# A helical minibinder for a DUF2620 domain protein

A threonine in a loop marked the binding site on the target, a DUF2620 domain-containing protein from the Terrabacteria group. Beside it lay a helical surface of glycine, alanine and larger nonpolar residues. All structures and outcomes described here were computed with a model, and none was measured.

Target sequence: MRIVIGGQLGKQEIEQCIRSLNLPGVEVEILDDMQATMDIQSGRADYYLGACLTGGGGALAMAIALLGYGKCRALTEADEATIKAALDAGVKAFGFTPQLTSQVVPLLVGEMAGRK

Starting binder, 74 residues: DDDELLKILLKEAYSFFEAIEYLIENSGNPEAFEEMYNSMAESVENAGDDPEEIFETLIKFEDLFIDMLEELER

The two are predicted to dock like this:
Amino acid sequence: MRIVIGGQLGKQEIEQCIRSLNLPGVEVEILDDMQATMDIQSGRADYYLGACLTGGGGALAMAIALLGYGKCRALTEADEATIKAALDAGVKAFGFTPQLTSQVVPLLVGEMAGRK
Amino acid sequence: DDDELLKILLKEAYSFFEAIEYLIENSGNPEAFEEMYNSMAESVENAGDDPEEIFETLIKFEDLFIDMLEELER
């Protein structure tokens, strides 16, 4: 499973949080938003994570433009049921504020890994 | 600090501008995205170096961007 990281801030923190989970078969790379989104479109990456200060769309703007609104989700809290519902709906790109990284990333990536 | 906050908010604005530019070139309704681009650019310019005004501008245009993209997907 390959995760690509975009957004405007906190990219190294997201990367470190993913690597700290020590999940087998999980690869992570920081890319600019256009390249990260193109990798999702082509199937070269499985998921996109990005942080922004607005939490709603700054990290997701390019992903929404290329993938469509239905493939993108802004997360306002670290809620397992919300994350499961989003993954069940086929969401590939997730955005959140950097303050949520330590809470969201373990739940989100843990659920992604549990489905593979 | 306010200088670092402003830089991050302007990077977020530039991400929106880049996404809108992509849609101008690749959507079936380039005129609507051109109007959004120009309106957002004017609002960011009028906000100047005030991070709070940039943040509020981003929230406004984020809502418009999402509403327009949601409508295209109907």

The binder faced the site with helices 1 and 3. Its Glu12 and Glu62 both hydrogen-bonded to that threonine, target Thr54. Every change below was made in the binder and compared with the baseline, the best design up to that point.

## 1. F16L

Phe16, in binder helix 1, lay against target Gly57, Gly58 and Ala61. With leucine there, the modelled interaction got stronger, and F16L entered the baseline. Leu16 only grazed Ala61, while binder Ile66 gained contact with target Ile64. The smaller side chain may have let the helices settle better against this surface.

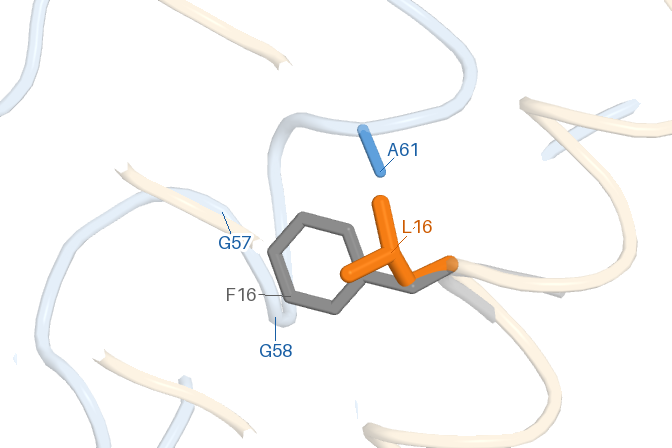
F16L beside target Gly57, Gly58 and Ala61, with the old side chain gray, the new one orange and target residues blue. The close-ups each come from a single predicted structure, whose polar contacts are dashed; the discussion ignores those that don't recur across predictions.

## 2. E62Y

Glu62, in binder helix 3, hydrogen-bonded to target Thr54 and the backbone of Gly57 and Gly58. Tyrosine came out behind in the prediction. It rested on target Gly56, Gly57 and Ile64 without those bonds, and binder Glu73 lost part of its hold. Ring packing apparently could not replace a carboxylate suited to accepting backbone hydrogen bonds.

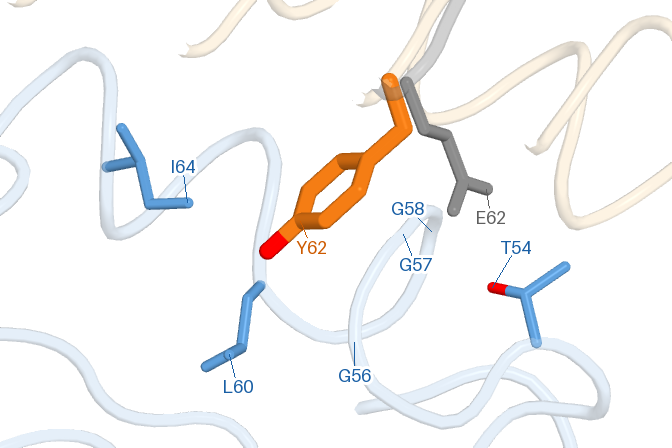
E62Y with target Thr54, Gly56, Gly57, Gly58, Leu60 and Ile64.

## 3. A19M

Ala19, in binder helix 1, packed against target Ala61 and Met62. Computed binding went down sharply with methionine, and the model found no reliable pose. Alanine's methyl group probably filled a space too tight for a long side chain.

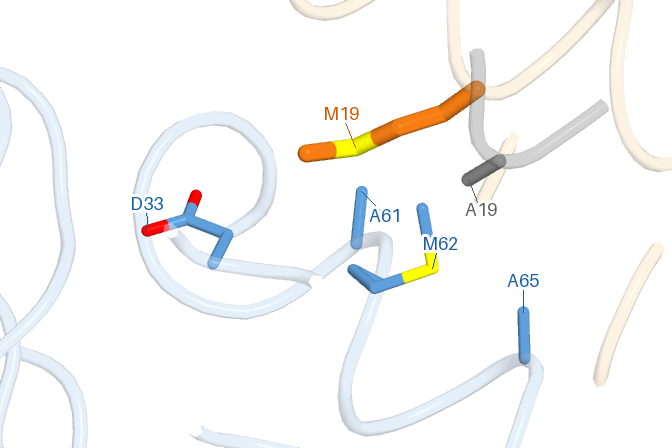
A19M near target Asp33, Ala61, Met62 and Ala65.

## 4. I8T, E62N, I66A

Binder Ile8 touched target Leu9 and Leu53, Glu62 bonded to the Thr54 region, and Ile66 met target Ile64 and Tyr69. Changing all three made the design far less likely to bind, by the model. No dependable pose emerged, and the loss could not be assigned to any one change.

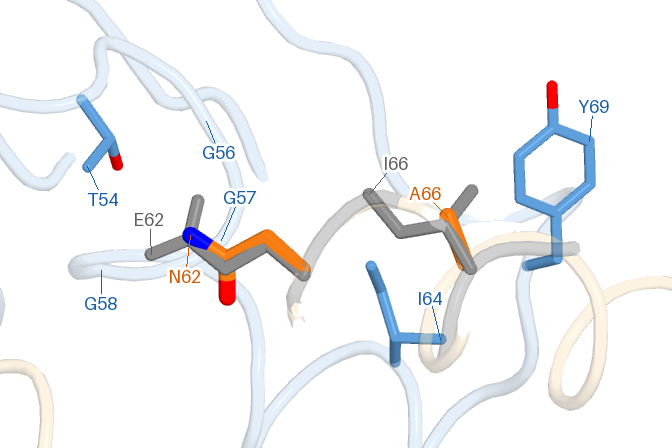
E62N and I66A laid onto the earlier design's pose, near target Thr54, Gly57, Ile64 and Tyr69.

## 5. I8T

Here only binder Ile8, the helix 1 contact with target Leu9 and Leu53, was changed. Threonine was predicted to be harmful. It still reached both leucines, so the likely cost was a smaller, more polar surface against nonpolar partners.

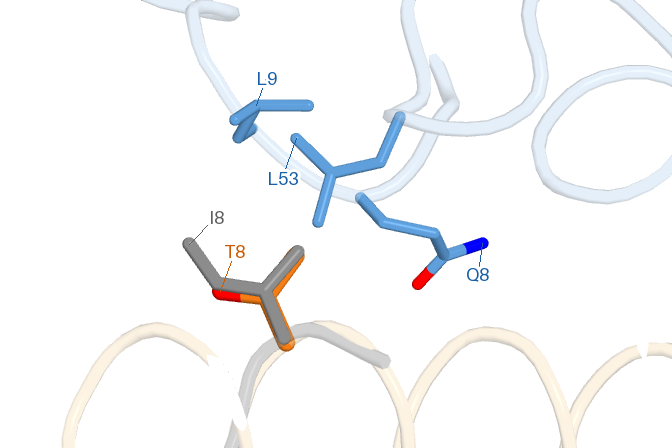
I8T with target Gln8, Leu9 and Leu53.

## 6. E12K, E18W, A19D

In binder helix 1, Glu12 hydrogen-bonded to target Thr54 and the loop backbone, Glu18 touched target Met62, and Ala19 met Ala61 and Met62. The design fell far behind in the prediction and had no trustworthy pose. Lysine cannot accept hydrogen bonds as glutamate does, and aspartate put charge at a nonpolar contact, but neither effect was isolated.

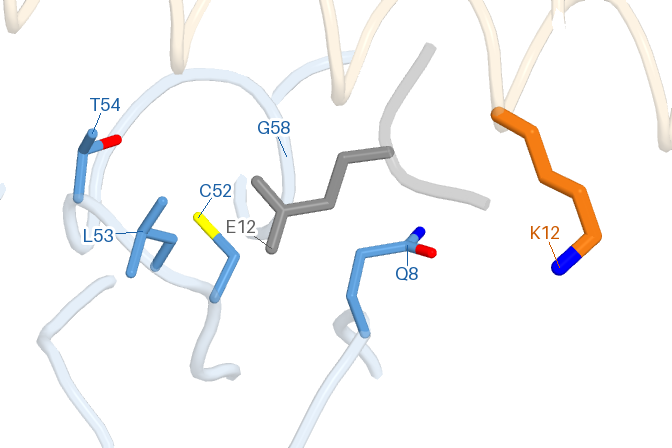
E12K with target Gln8, Cys52, Leu53, Thr54 and Gly58.

## 7. Y22H, F55N, E73L

Binder Tyr22 rested on target Leu66 and Phe55 on target Thr54, while Glu73 bonded to the backbone of target Tyr69 and Gly70. The modelled interaction got much weaker, leaving the pose uncertain. Reduced nonpolar packing, the removal of Glu73's carboxylate, or both could have been responsible.

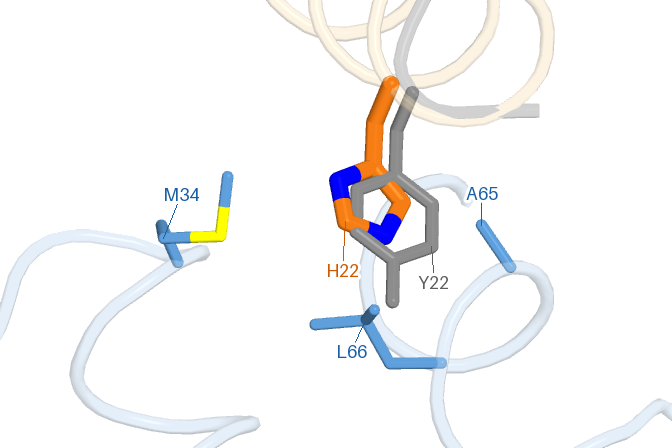
Y22H near target Met34, Ala65 and Leu66.

## 8. E18F, I59G, L69A, E70A

Binder Glu18, Ile59, Leu69 and Glu70 touched target Met62, Thr54, Ile64 and Tyr69, respectively. Together the changes were predicted to be harmless but brought no clear gain, so the baseline stayed. Phe18 added contact with target Met34 and Ala70 kept Tyr69, whereas Gly59 lost its contact and Ala69 only brushed the target. Binder Ile8, Glu12 and Ala19 also gave up some contacts. Gains and losses may have cancelled.

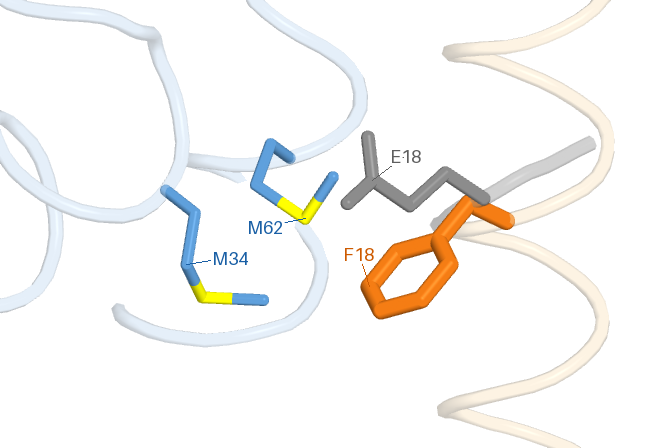
E18F with target Met34 and Met62.

## 9. A19S

Serine added just a hydroxyl to binder Ala19, which sat against target Ala61 and Met62. Computed binding dropped steeply. Ser19 kept both contacts and hydrogen-bonded to the Met62 backbone, but binder Glu12 lost its bonds to target Thr54 and its contact with Gly58. Even slight added bulk or polarity here may have shifted helix 1, costing more than the new bond returned.

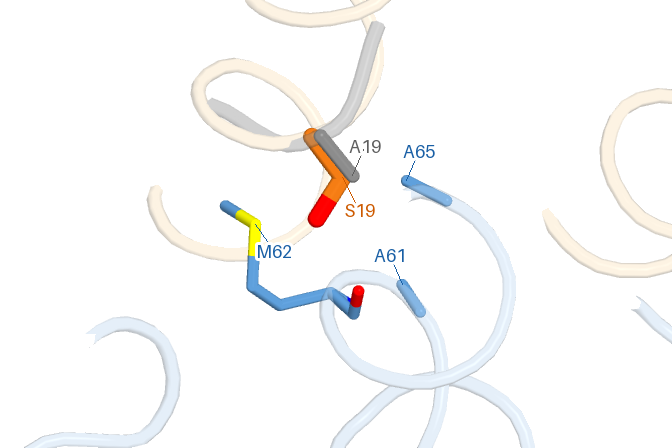
A19S with target Ala61, Met62 and Ala65.

## 10. F65L

Phe65, in binder helix 3, covered target Ala61, Ile64 and Ala65. With leucine, the design was much less likely to bind, by the model. Leu65 scarcely reached Ala61, and binder Glu12 lost its bond to the target Thr54 backbone. Unlike position 16, this position seemed to need a broad ring to span the nonpolar patch.

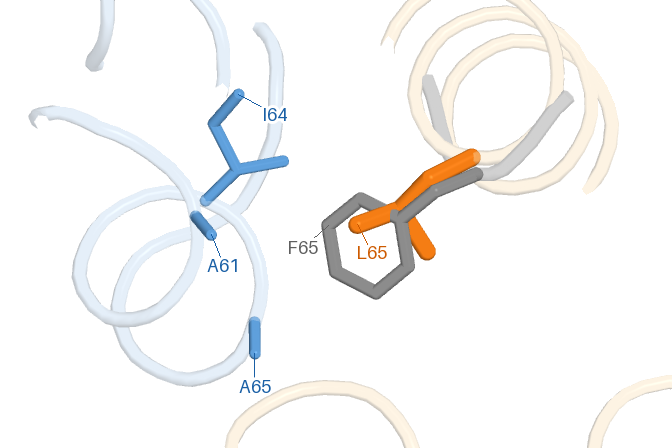
F65L with target Ala61, Ile64 and Ala65.

## 11. A19W, L69W, E73H

Binder Ala19 contacted target Ala61 and Met62, Leu69 touched target Ile64, and Glu73 held the backbone of target Tyr69 and Gly70. The three aromatic replacements were predicted to be very harmful, and no convincing pose remained. Crowding at position 19 would fit the methionine result, although the other changes may have contributed.

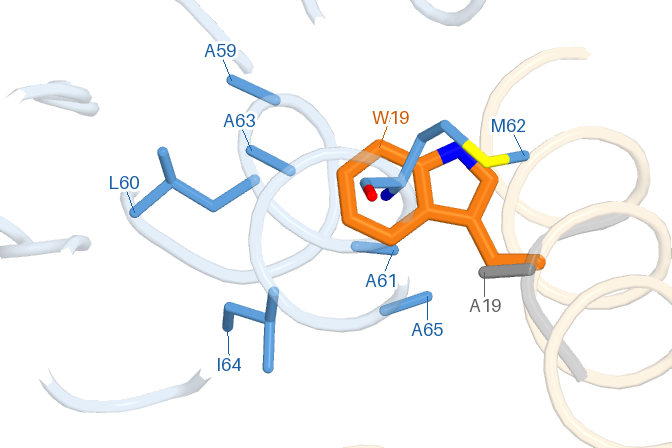
A19W laid onto the earlier design's pose, against target residues Ala59 through Ala65.

## 12. E12F, E62T, E70F

Binder Glu12 and Glu62 both bonded to target Thr54, and Glu70 lay against target Tyr69. Replacing them made the modelled interaction far weaker, with no reliable placement of the binder. Losing both carboxylates around Thr54 was a plausible cause, since phenylalanine cannot make their bonds and threonine has less reach.

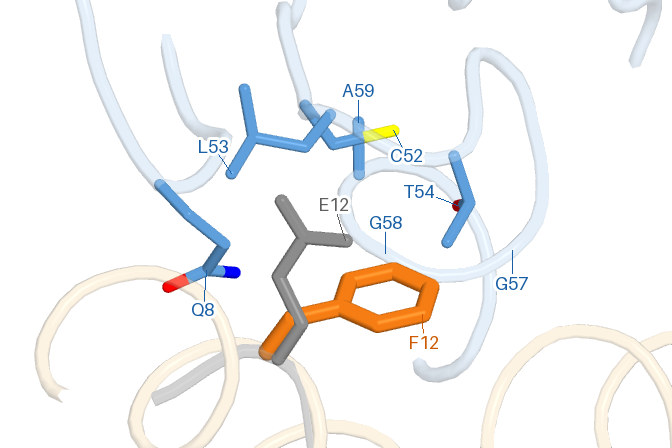
E12F laid onto the earlier design's pose, near target Gln8, Cys52, Leu53, Thr54 and Gly58.

## 13. A19S, F55A, L58S, E70D

Binder Ala19 met target Ala61 and Met62, Phe55 and Leu58 packed on target Thr54, and Glu70 touched target Tyr69. This design came out far behind in the prediction, without a dependable pose. A19S had been very costly alone, so little could be inferred about the other changes.

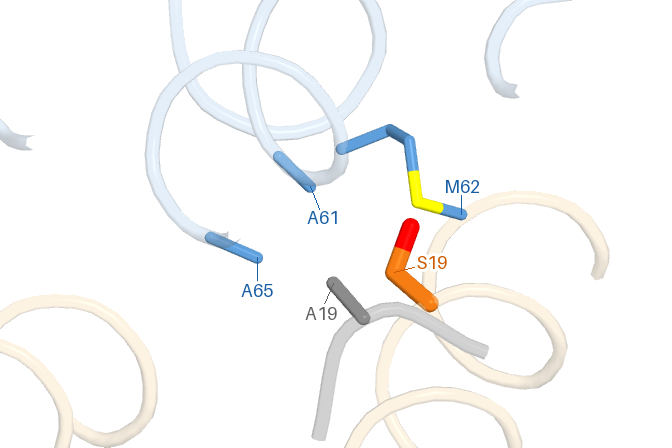
A19S near target Ala61, Met62 and Ala65.

## 14. K11E, S15A, F55H

Binder Lys11 grazed target Gln8, Ser15 lightly touched target Gln8, Asp33, Gly58 and Ala61, and Phe55 packed on target Thr54. Computed binding went up, and all three changes joined F16L in the baseline. Glu11 and Ala15 kept the same light contacts, His55 brushed target Leu53 and Thr54, and binder Glu62 lost its bond to the Gly57 backbone. The contacts did not explain the gain, though alanine's preference for helices may have helped.

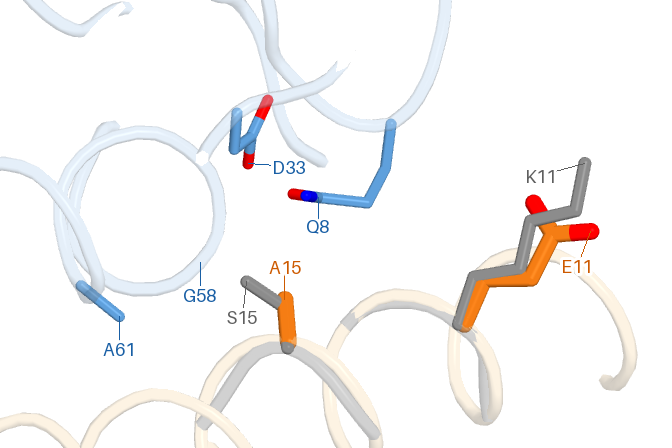
S15A and K11E near target Gln8, Asp33, Gly58 and Ala61.

## 15. I8T

In the new baseline, binder Ile8 still packed against target Leu9 and Leu53. The modelled interaction got weaker with threonine, as it had before. This time Thr8 kept only Leu53, again suggesting that the leucine pair favored a larger nonpolar partner.

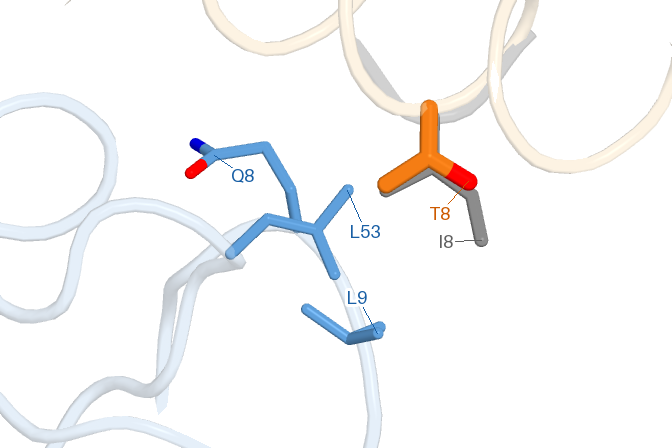
I8T beside target Gln8, Leu9 and Leu53.

## 16. I8T, E62N, I66A

These changes were repeated on the new baseline, where binder Ile8 met target Leu9 and Leu53, Glu62 bonded to target Thr54 and the Gly58 backbone, and Ile66 touched target Ile64 and Tyr69. Computed binding went down heavily. Thr8 reached both leucines, but Asn62 kept the Thr54 bond without the Gly58 bond, and Ala66 retained only Tyr69. The loss exceeded that of I8T alone, implicating at least one of the helix 3 changes.

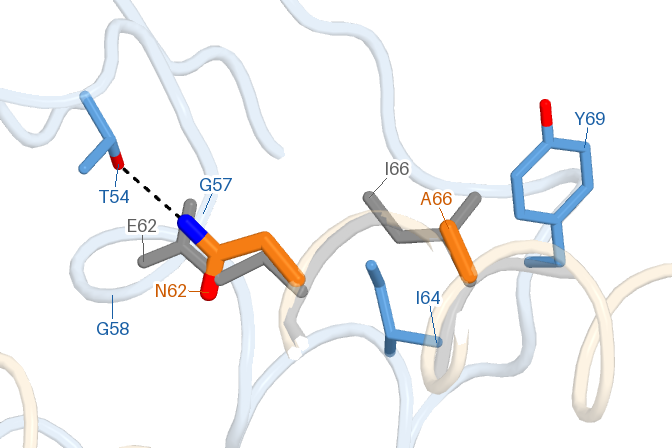
E62N and I66A with target Thr54, Gly57, Gly58, Ile64 and Tyr69.

## 17. E12D, E62L, F65Y, E73P

Binder Glu12 and Glu62 bonded to target Thr54, Phe65 covered target Ala61 and Ile64, and Glu73 bonded to the backbone of target Tyr69 and Gly70. The design was far less likely to bind, by the model, and its pose was unresolved. Shortening one glutamate and removing two probably disrupted the hydrogen bonding, and proline may have disturbed the helix end.

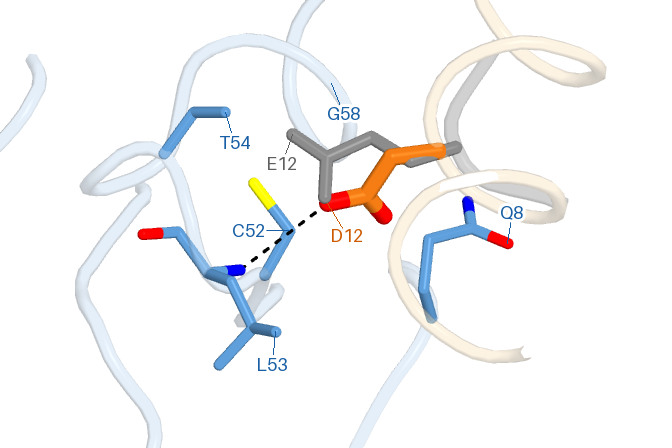
E12D with target Gln8, Cys52, Leu53, Thr54 and Gly58.

## 18. I66A

Binder Ile66, in helix 3, touched target Ile64 and Tyr69. Alanine alone left computed binding about level, and the baseline was kept. Ala66 held only Tyr69, while binder Phe65 gained contact with target Ala65. Bulk here seemed dispensable, which pointed to E62N, perhaps acting with the other changes, as the extra cost in design 16.

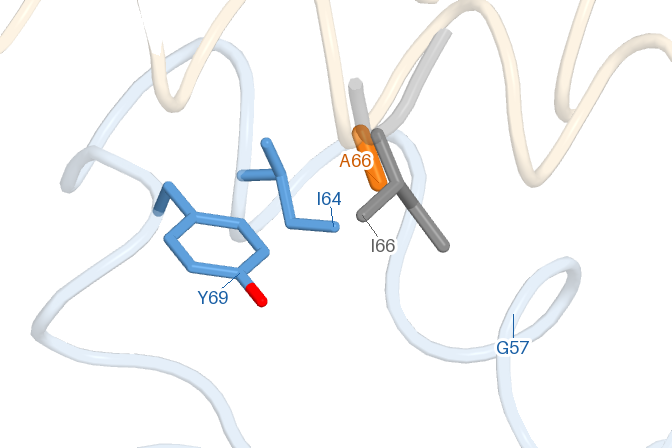
I66A near target Gly57, Ile64 and Tyr69.

## 19. M40L, D63K, I66A, L69K

Binder Met40, in helix 2, and Asp63, in helix 3, had no steady target contact. Ile66 touched target Ile64 and Tyr69, and Leu69 touched Ile64. The design came out ahead in the prediction, and all four changes were kept.

Leu40 and Lys63 stayed clear of the target, Ala66 kept Tyr69, and Lys69 packed on target Ile64 and Ala65, presumably through its hydrocarbon stem. Binder His55 gained a bond to the target Leu53 backbone and Phe65 reached Ala65, while Glu73 lost its Gly70 bond. I66A had been neutral alone, but the source of the gain was not isolated.

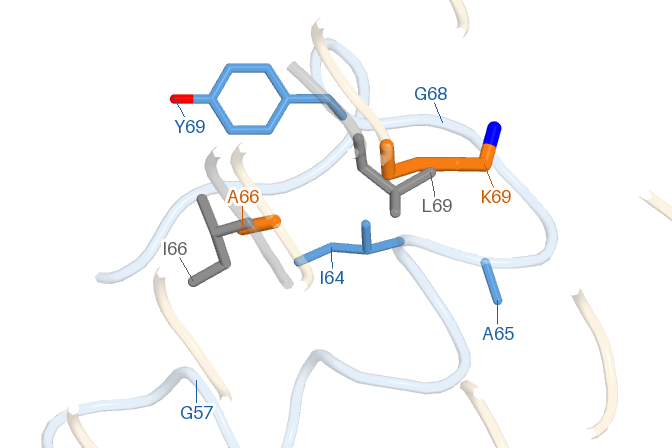
L69K and I66A with target Gly57, Ile64, Ala65, Gly68 and Tyr69.

## The final design and the target's preferences

Design 19 was the best overall, carrying K11E, S15A, F16L, M40L, F55H, D63K, I66A and L69K. It was predicted to bind far better than the starting binder, and the model was confident in its interface.

Final sequence: DDDELLKILLEEAYALFEAIEYLIENSGNPEAFEEMYNSLAESVENAGDDPEEIHETLIKFEKLFADMKEELER

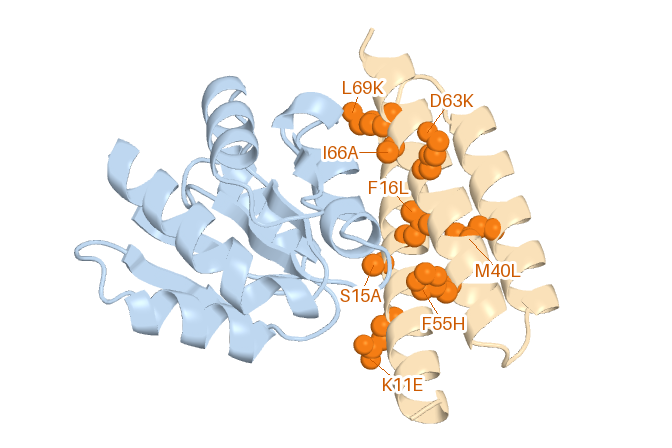
The final complex, with the target pale blue, the binder pale orange and side chains that differ from the start as orange spheres.

The predictions favored glutamates at binder positions 12 and 62, bonding to target Thr54 and the nearby backbone. The evidence was more direct for Glu62, since Glu12 was changed only in combinations. The same caution applied to Glu73, which held the target Tyr69 backbone.

The nonpolar contacts each favored a particular size. Binder position 8 preferred isoleucine to threonine against target Leu9 and Leu53, position 19 favored alanine against Ala61 and Met62, and position 65 favored phenylalanine across Ala61, Ile64 and Ala65. Leucine did better than phenylalanine at position 16, while positions 66 and 69 tolerated alanine and lysine, respectively. The changes to avoid, by these predictions, were added bulk or polarity at position 19, smaller side chains at 8 and 65, and removal of the carboxylates around target Thr54.